The target is NADH dehydrogenase [ubiquinone] 1 alpha subcomplex subunit 2, from Eutheria.

Target sequence: MAAAAASRALGAALPLREVRIHLCQRSPGSQGVRDFIRQRYVELKKAHPGLPILIRECSEVQPRLWARYAFGQEKHVSLNNLSADEVTRALENVLSGKP

Starting minibinder sequence: MLEYLTFEQIKKYLKEKKGIDVKDGQVLRGEEDGKLKIYIIKSKTPSEELEEKPDEVIVVDYEDVKNQ

Co-folded model of the target and the binder:
């Protein structure tokens, strides 16, 4: 059934446990994510020292942001064709606890 | 720091220093206390979530990977 919709409603109250960033090493659609990693990742990680923010490079994937919350709740956001600034905003939105 | 270590650099390090073969998508990386933290997941394709425990977690200095 539509577990993703129920997860979003619950996710507003749940603590964030892990963030994963998926990207392709070479594709143009992941360029903004690659730029984000070079420019912003370290500072963002320093602002959230206890939160795992993981990077997964895989060929032939569209870039995607995954957020895992308590009780197995997850959501994801496409990062495809976003600029580094747009990727940063997507990360900050998730990290602020907003869906 | 982390921003310049590619999958190919990590793959080479794992093979040459740890004897571990990894394929595309089997490595996640992060940072812990200024060090590189490598998560190895041996499933063939990336999972959409990290529910499974990684097969190995290795914490190393960036320089050990960079300077090999």
């Amino acid at each position: 059934m539509a577990a993703a919709a129920a997860s979003r409603a619950l996710g507003a109250a749940l603590p964030l446990r892990e963030v994963r960033i998926h990207l392709c090493q070479r594709s143009p659609g992941s360029q903004g994510v690659r730029d984000f990693i070079r420019q912003r990742y370290v500072e963002l990680k320093k602002a959230h020292p206890g939160l795992p923010i993981l990077i997964r490079e895989c060929s032939e994937v569209q870039p995607r942001l995954w957020a895992r919350y308590a009780f197995g709740q997850e959501k994801h956001v496409s990062l495809n064709n976003l600029s580094a600034d747009e990727v940063t905003r997507a990360l900050e939105n998730v990290l602020s606890g907003k869906p | 720091m982390l921003e310049y270590l590619t999958f190919e650099q990590i793959k080479k390090y794992l093979k040459e220093k740890k004897g571990i073969d990894v394929k595309d998508g089997q490595v996640l990386r992060g940072e812990e206390d200024g060090k590189l933290k490598i998560y190895i997941i041996k499933s063939k394709t990336p999972s959409e979530e990290l529910e499974e425990k990684p097969d190995e977690v290795i914490v190393v200095d960036y320089e050990d990977v960079k300077n090999q």

All structures and outcomes described here are computed predictions, plausible but unverified by measurement.

The first round makes three replacements in the binder, F7->I, D24->S and Y39->G, after which predicted binding is reduced. I7 still touches target E57 but loses the backbone hydrogen bond to it. D24 hydrogen-bonds to target Q25 and S59, whereas S24 only grazes the surface, and G39 gives up the tyrosine's contact with target L54. The binder also shifts on the target. No single replacement can be blamed, and the starting design remains the incumbent, the best design so far.

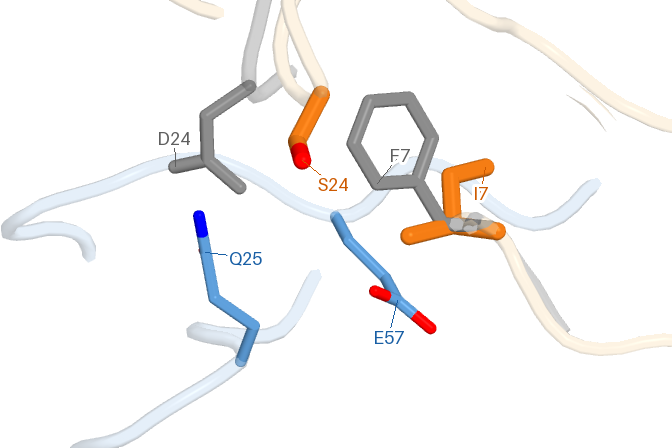
D24->S and F7->I near target Q25 and E57, with the old binder laid onto the new pose, old side chains in gray, new ones in orange and target residues in blue. Only one of the repeated predictions is pictured each time, with dashes for its possible hydrogen bonds; the text goes by what most predictions agree on, which may be fewer bonds.

In the second round, E48->F appears to compromise predicted binding. The glutamate lies against target W66 and makes a backbone hydrogen bond to target R20. The phenylalanine settles against target C58 and V61 instead, while binder L28 loses touch with target R20. The new nonpolar contacts apparently do not repay these losses, and the incumbent stays.

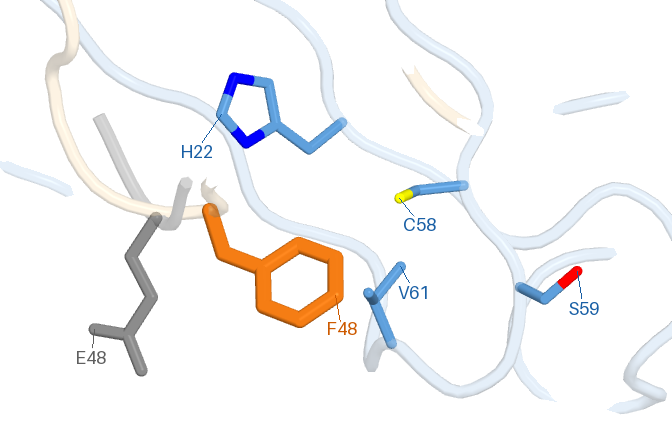
E48->F near target H22, C58, S59 and V61, with the old binder laid onto the new pose.

The Y4->F variant's modelled grip on the target is about as tight as before. Y4 rests against target R38, while F4, lacking the hydroxyl, lies among target I37, Y41, V42 and I55. This largely hydrophobic patch is a reasonable home for a phenyl ring, but the move brings no clear advantage, so Y4 is retained.

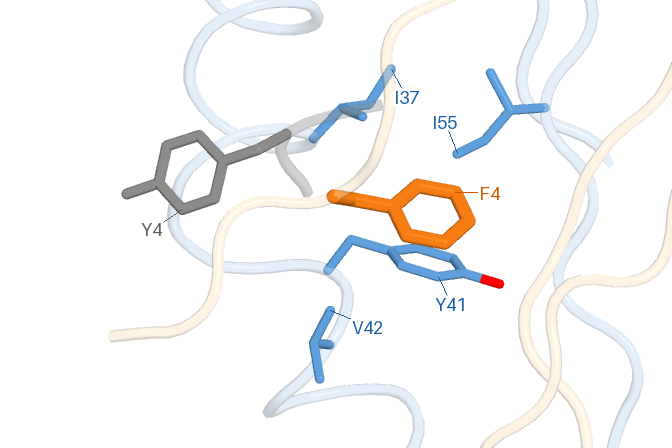
Y4->F near target I37, Y41, V42 and I55, with the old binder laid onto the new pose.

Next comes D24->F, and predicted binding worsens sharply. The aspartate fits against target C58 and S59, hydrogen-bonding to target Q25 and to both the side chain and backbone of S59. With phenylalanine, the binder cannot be placed reliably on the target. A bulky ring with no hydrogen-bonding groups is probably a poor substitute at this polar site. D24 stays.

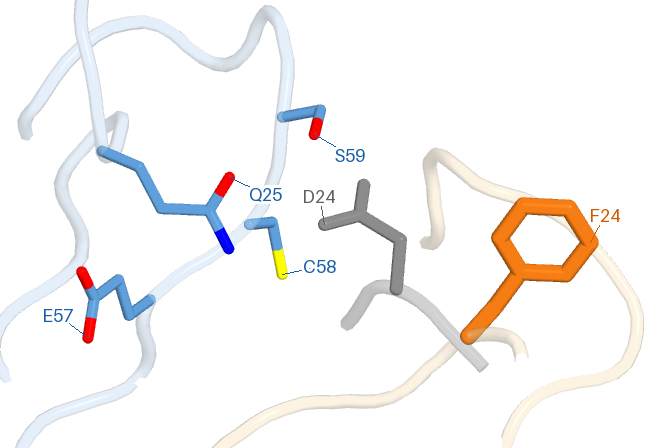
D24->F with target Q25, E57, C58 and S59.

Judged against the incumbent, the G25->E variant's computed hold is far looser. Binder G25 makes a backbone hydrogen bond to target R56, while the variant has no dependable bound arrangement. Glycine fits tight spaces and adopts backbone angles that other residues disfavor, and either property may matter in this loop. The replacement is discarded.

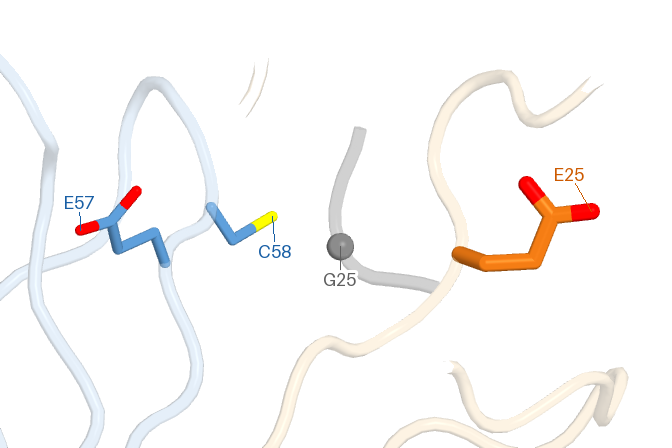
G25->E near target E57 and C58, with the variant laid onto the earlier design's pose.

With L28->D, the complex is predicted to stay about as stable as before. The leucine lies across target R20, L54 and R56. The aspartate still meets L54 and R56 and forms a salt bridge with the latter, while binder G25 trades its backbone hydrogen bond to target R56 for one with target E57. Charge pairing plausibly offsets the lost hydrophobic surface. The incumbent keeps L28.

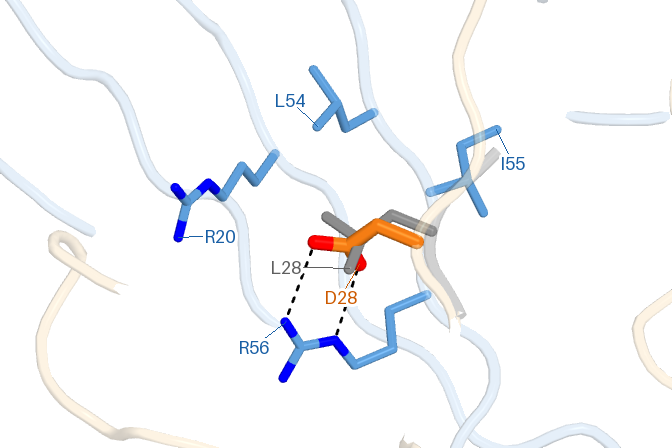
L28->D with target R20, L54, I55 and R56.

Predicted binding after E49->K is reduced. Binder E49 sits close to the like charge of target E74, and lysine removes that pairing while gaining contact with target W66. These local changes look favorable and do not explain the result. The cost may lie elsewhere, since binder F7 and R29 lose their packing against target E57 and I55, respectively. E49 stays.

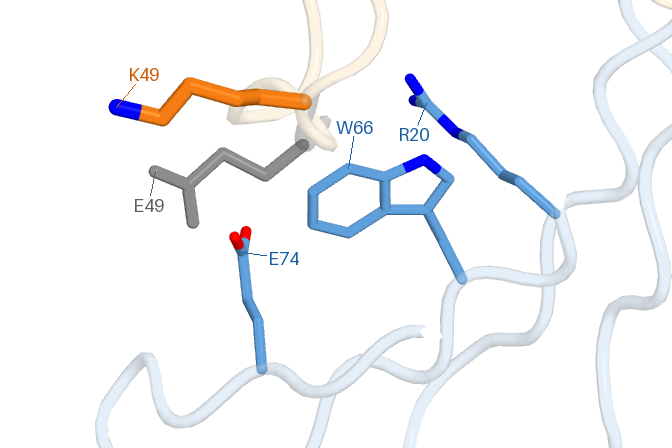
E49->K with target R20, W66 and E74.

According to the predictions, L2->F appears to be neutral. The leucine touches target Y41, and the larger ring reaches target V42 as well. Binder E31 also gains contact with target Y41, and binder E51 pairs with target R68. Added contacts do not necessarily make a better design, and the incumbent is unchanged.

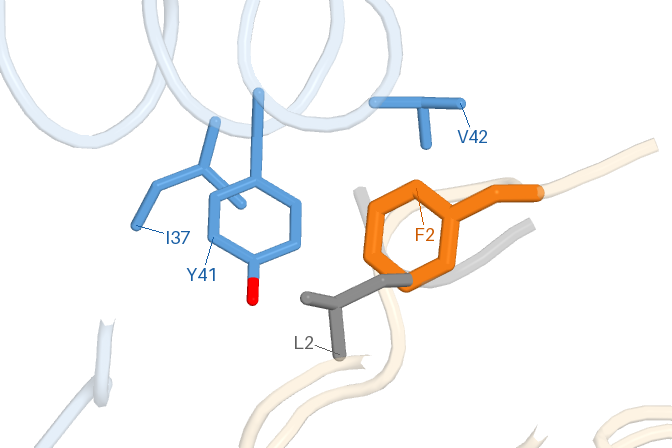
L2->F near target I37, Y41 and V42, with the old binder laid onto the new pose.

The G30->D variant's predicted grip is tighter than before. G30, in the binder's first strand, hardly reaches the target. The aspartate hydrogen-bonds to target Y41, forms a salt bridge with target K45 and rests against target L54, and binder E32 now pairs with K45 too. The likely benefit is an acidic group in an underused space beside a positive charge. This variant becomes the incumbent.

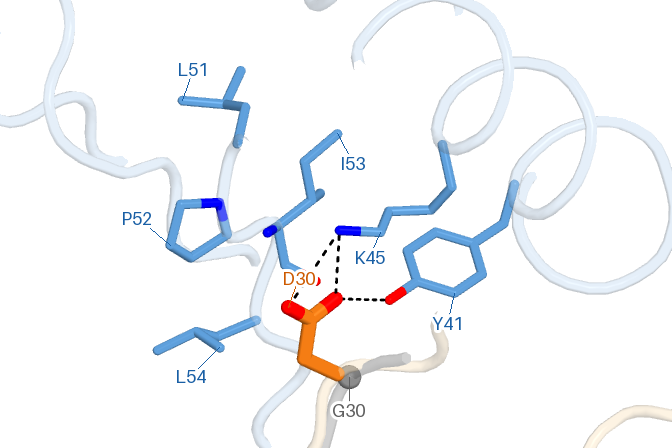
G30->D with target Y41, K45, P52, I53 and L54.

The following round concerns L5->P, and modelled binding worsens. The leucine only brushes target E57 and the proline makes no lasting contact, so the effect is probably indirect. Proline restricts the backbone and may reposition the neighboring binder Y4, which gains contact with target Y41 but loses the hydrogen bond it makes to target E57 in the incumbent. The salt bridge from binder E32 to target K45 also disappears. L5 is kept.

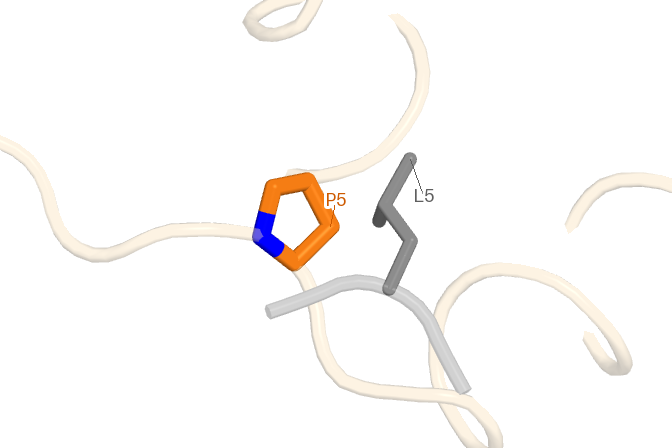
L5->P, with no target residue close enough to be drawn.

Judged against the incumbent, which now carries D30, a repeat of E48->F gives a predicted hold that is neither firmer nor looser. Here E48 forms a salt bridge with target R64 and touches target W66. F48 exchanges these for packing against target H22 and V61 and a backbone hydrogen bond to W66. The replacement is not adopted, but the contrast with the second round suggests that its effect depends on the surrounding design.

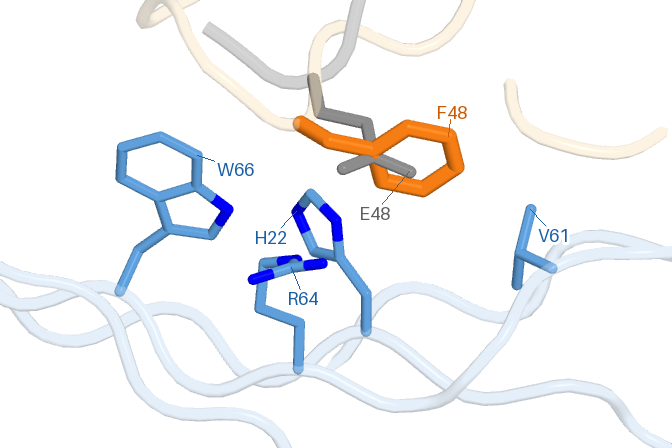
E48->F with target H22, V61, R64 and W66.

Owing to G25->L, the modelled complex weakens greatly. The backbone at this position bonds to target E57 in place of R56, and the binder shifts. Binder Y4 and F7 lose their hydrogen bonds to target E57, and binder D24 loses its bond to target Q25. Since both a charged and a nonpolar side chain fare badly, glycine's small size or flexibility is probably what counts. G25 stays.

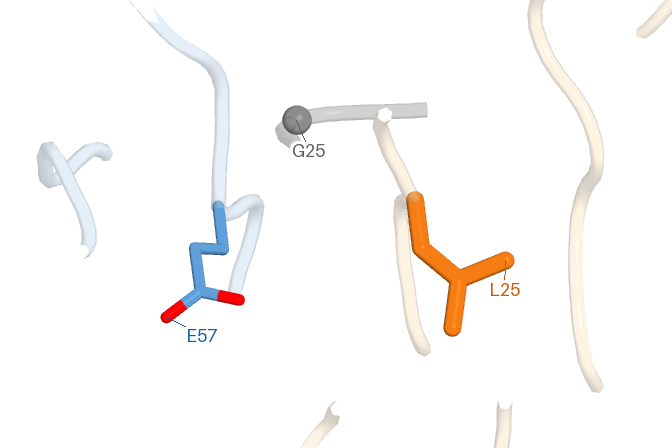
G25->L near target E57, with the old binder laid onto the new pose.

Predicted binding after R29->Q is improved. The glutamine keeps the binder strand's main-chain hydrogen bond with target I55 but gives up the arginine's packing there and its salt bridge with target E57. Binder D30 and E31 also lose their hydrogen bonds to target Y41. In return, binder Y4 settles against target Y41 and I55, and binder L2 reaches target K46. The shorter side chain may leave Y4 more room on the hydrophobic patch. Q29 joins D30 in the new incumbent.

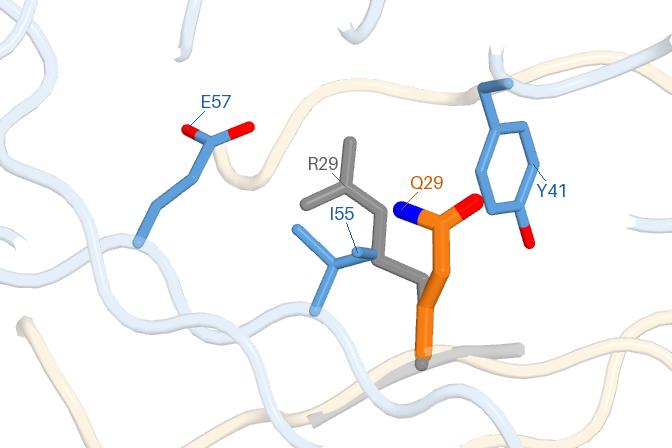
R29->Q with target Y41, I55 and E57.

Together, G25->I, Y39->H and L50->K appear to compromise predicted binding severely. In the incumbent, G25 makes backbone hydrogen bonds to target R56 and E57, Y39 leans on target L54, and L50 skims target R20. The variant yields no trustworthy placement for comparison. Earlier rounds make the loss of glycine the leading suspect, although this round cannot separate the three replacements. None is kept.

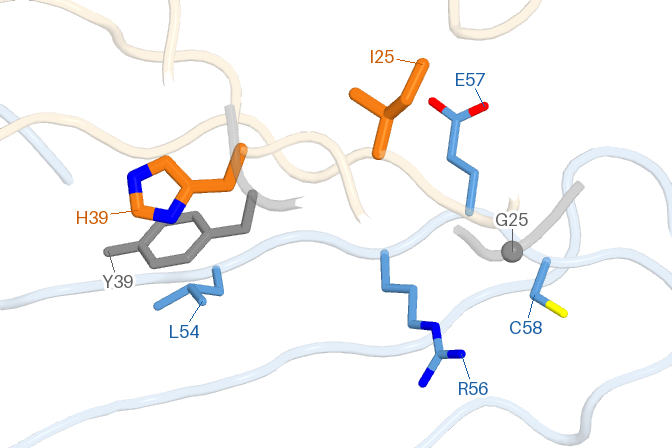
G25->I and Y39->H near target L54, R56, E57 and C58, with the variant laid onto the earlier design's pose.

The variant combining L28->I, E48->F and K66->L has a tighter computed grip than before. I28 retains the leucine's contacts with target L54 and R56, though not R20. E48 scarcely meets target H22 and W66 in this incumbent, whereas F48 lies against both, reaches target V61 and makes a backbone hydrogen bond to W66. Binder position 66, in the second helix, has no stable target contact before or after. Elsewhere, binder E31 engages target K45 and binder E52 forms a salt bridge with target R56. The ring's packing is a plausible contributor, but the gain can be assigned only to the combination, which becomes the incumbent.

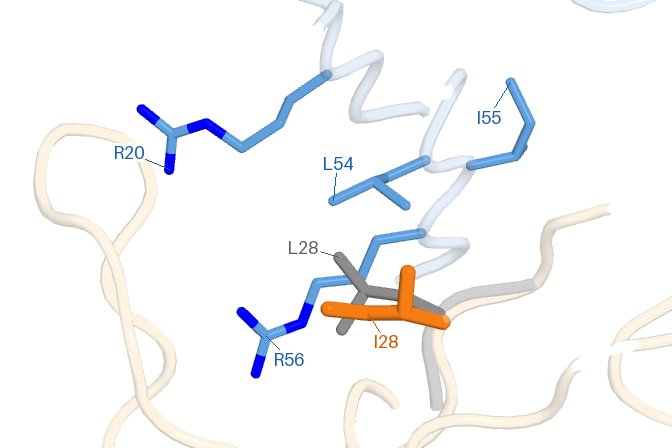
L28->I with target R20, L54, I55 and R56.

The next replacement is Y4->I, and predicted binding worsens. The tyrosine now spans target I37, Y41 and I55 and hydrogen-bonds to target E57. Isoleucine keeps only the contacts with I37 and Y41. Hydrophobicity alone seems insufficient without the ring's reach, and perhaps its hydroxyl. Y4 stays.

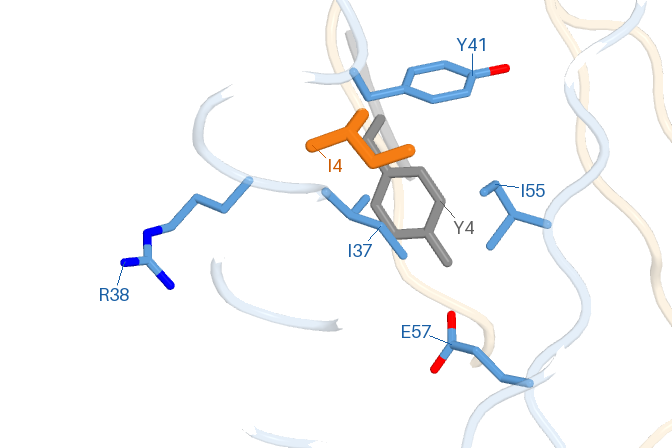
Y4->I with target I37, R38, Y41, I55 and E57.

Judged against the incumbent, the variant with D30->I, I41->E and E49->V has a far looser predicted hold. I30 still touches target L54 but loses the aspartate's salt bridge with target K45, its packing against target P52 and I53, and its hydrogen bond to the I53 backbone. Binder E41 pairs with target R56, which I41 only grazes, but binder E52 loses its own bridge to that arginine. V49 gives up the glutamate's contact with target W66, and the binder shifts. Losing D30 probably matters, though its share is not isolated. The incumbent stands.

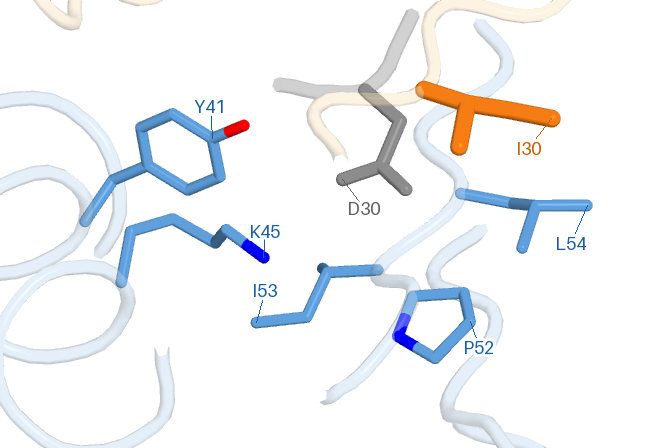
D30->I with target Y41, K45, P52, I53 and L54.

The best design overall carries L28->I, R29->Q, G30->D, E48->F and K66->L. It is predicted to bind far better than the starting design, with a confidently modelled interface.

Final sequence: MLEYLTFEQIKKYLKEKKGIDVKDGQVIQDEEDGKLKIYIIKSKTPSFELEEKPDEVIVVDYEDVLNQ

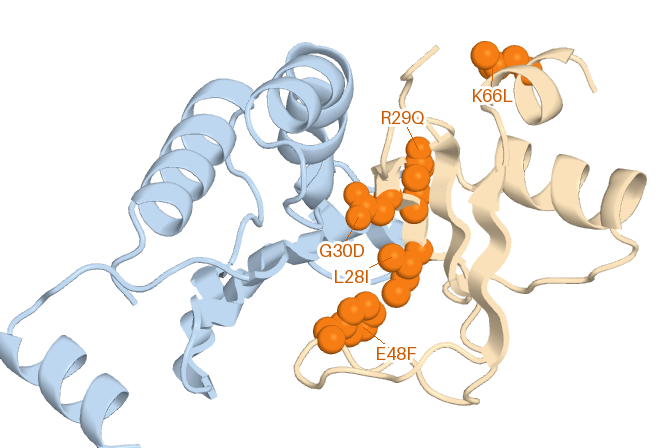
The whole final complex, with the target in pale blue, the binder in pale orange and side chains that differ from the start as orange spheres.

The predictions favor a binder that follows the target strand from I53 to C58, with backbone hydrogen bonds from binder positions 7, 25 and 29. At one end, they favor aspartate at binder position 24, bonding to target Q25 and S59, followed by glycine at 25. At the other, they favor aspartate at binder position 30, facing target K45, with glutamine preferred to arginine at 29. Binder position 28, over target L54 and R56, is more tolerant and accommodates leucine, isoleucine or aspartate.

Aromatic side chains flank this core. A ring at binder position 4 covers target I37, Y41 and I55, while binder F7 and Y39 rest on target E57 and L54, respectively. Phenylalanine at binder position 48 can occupy the patch of target H22, V61 and W66, although it accompanies a gain only in combination. The predictions weigh most heavily against adding a side chain at binder position 25 or a bulky ring at 24, and against the combined replacement of binder D30, I41 and E49. They also disfavor isoleucine at binder position 4, proline at 5 and lysine at 49.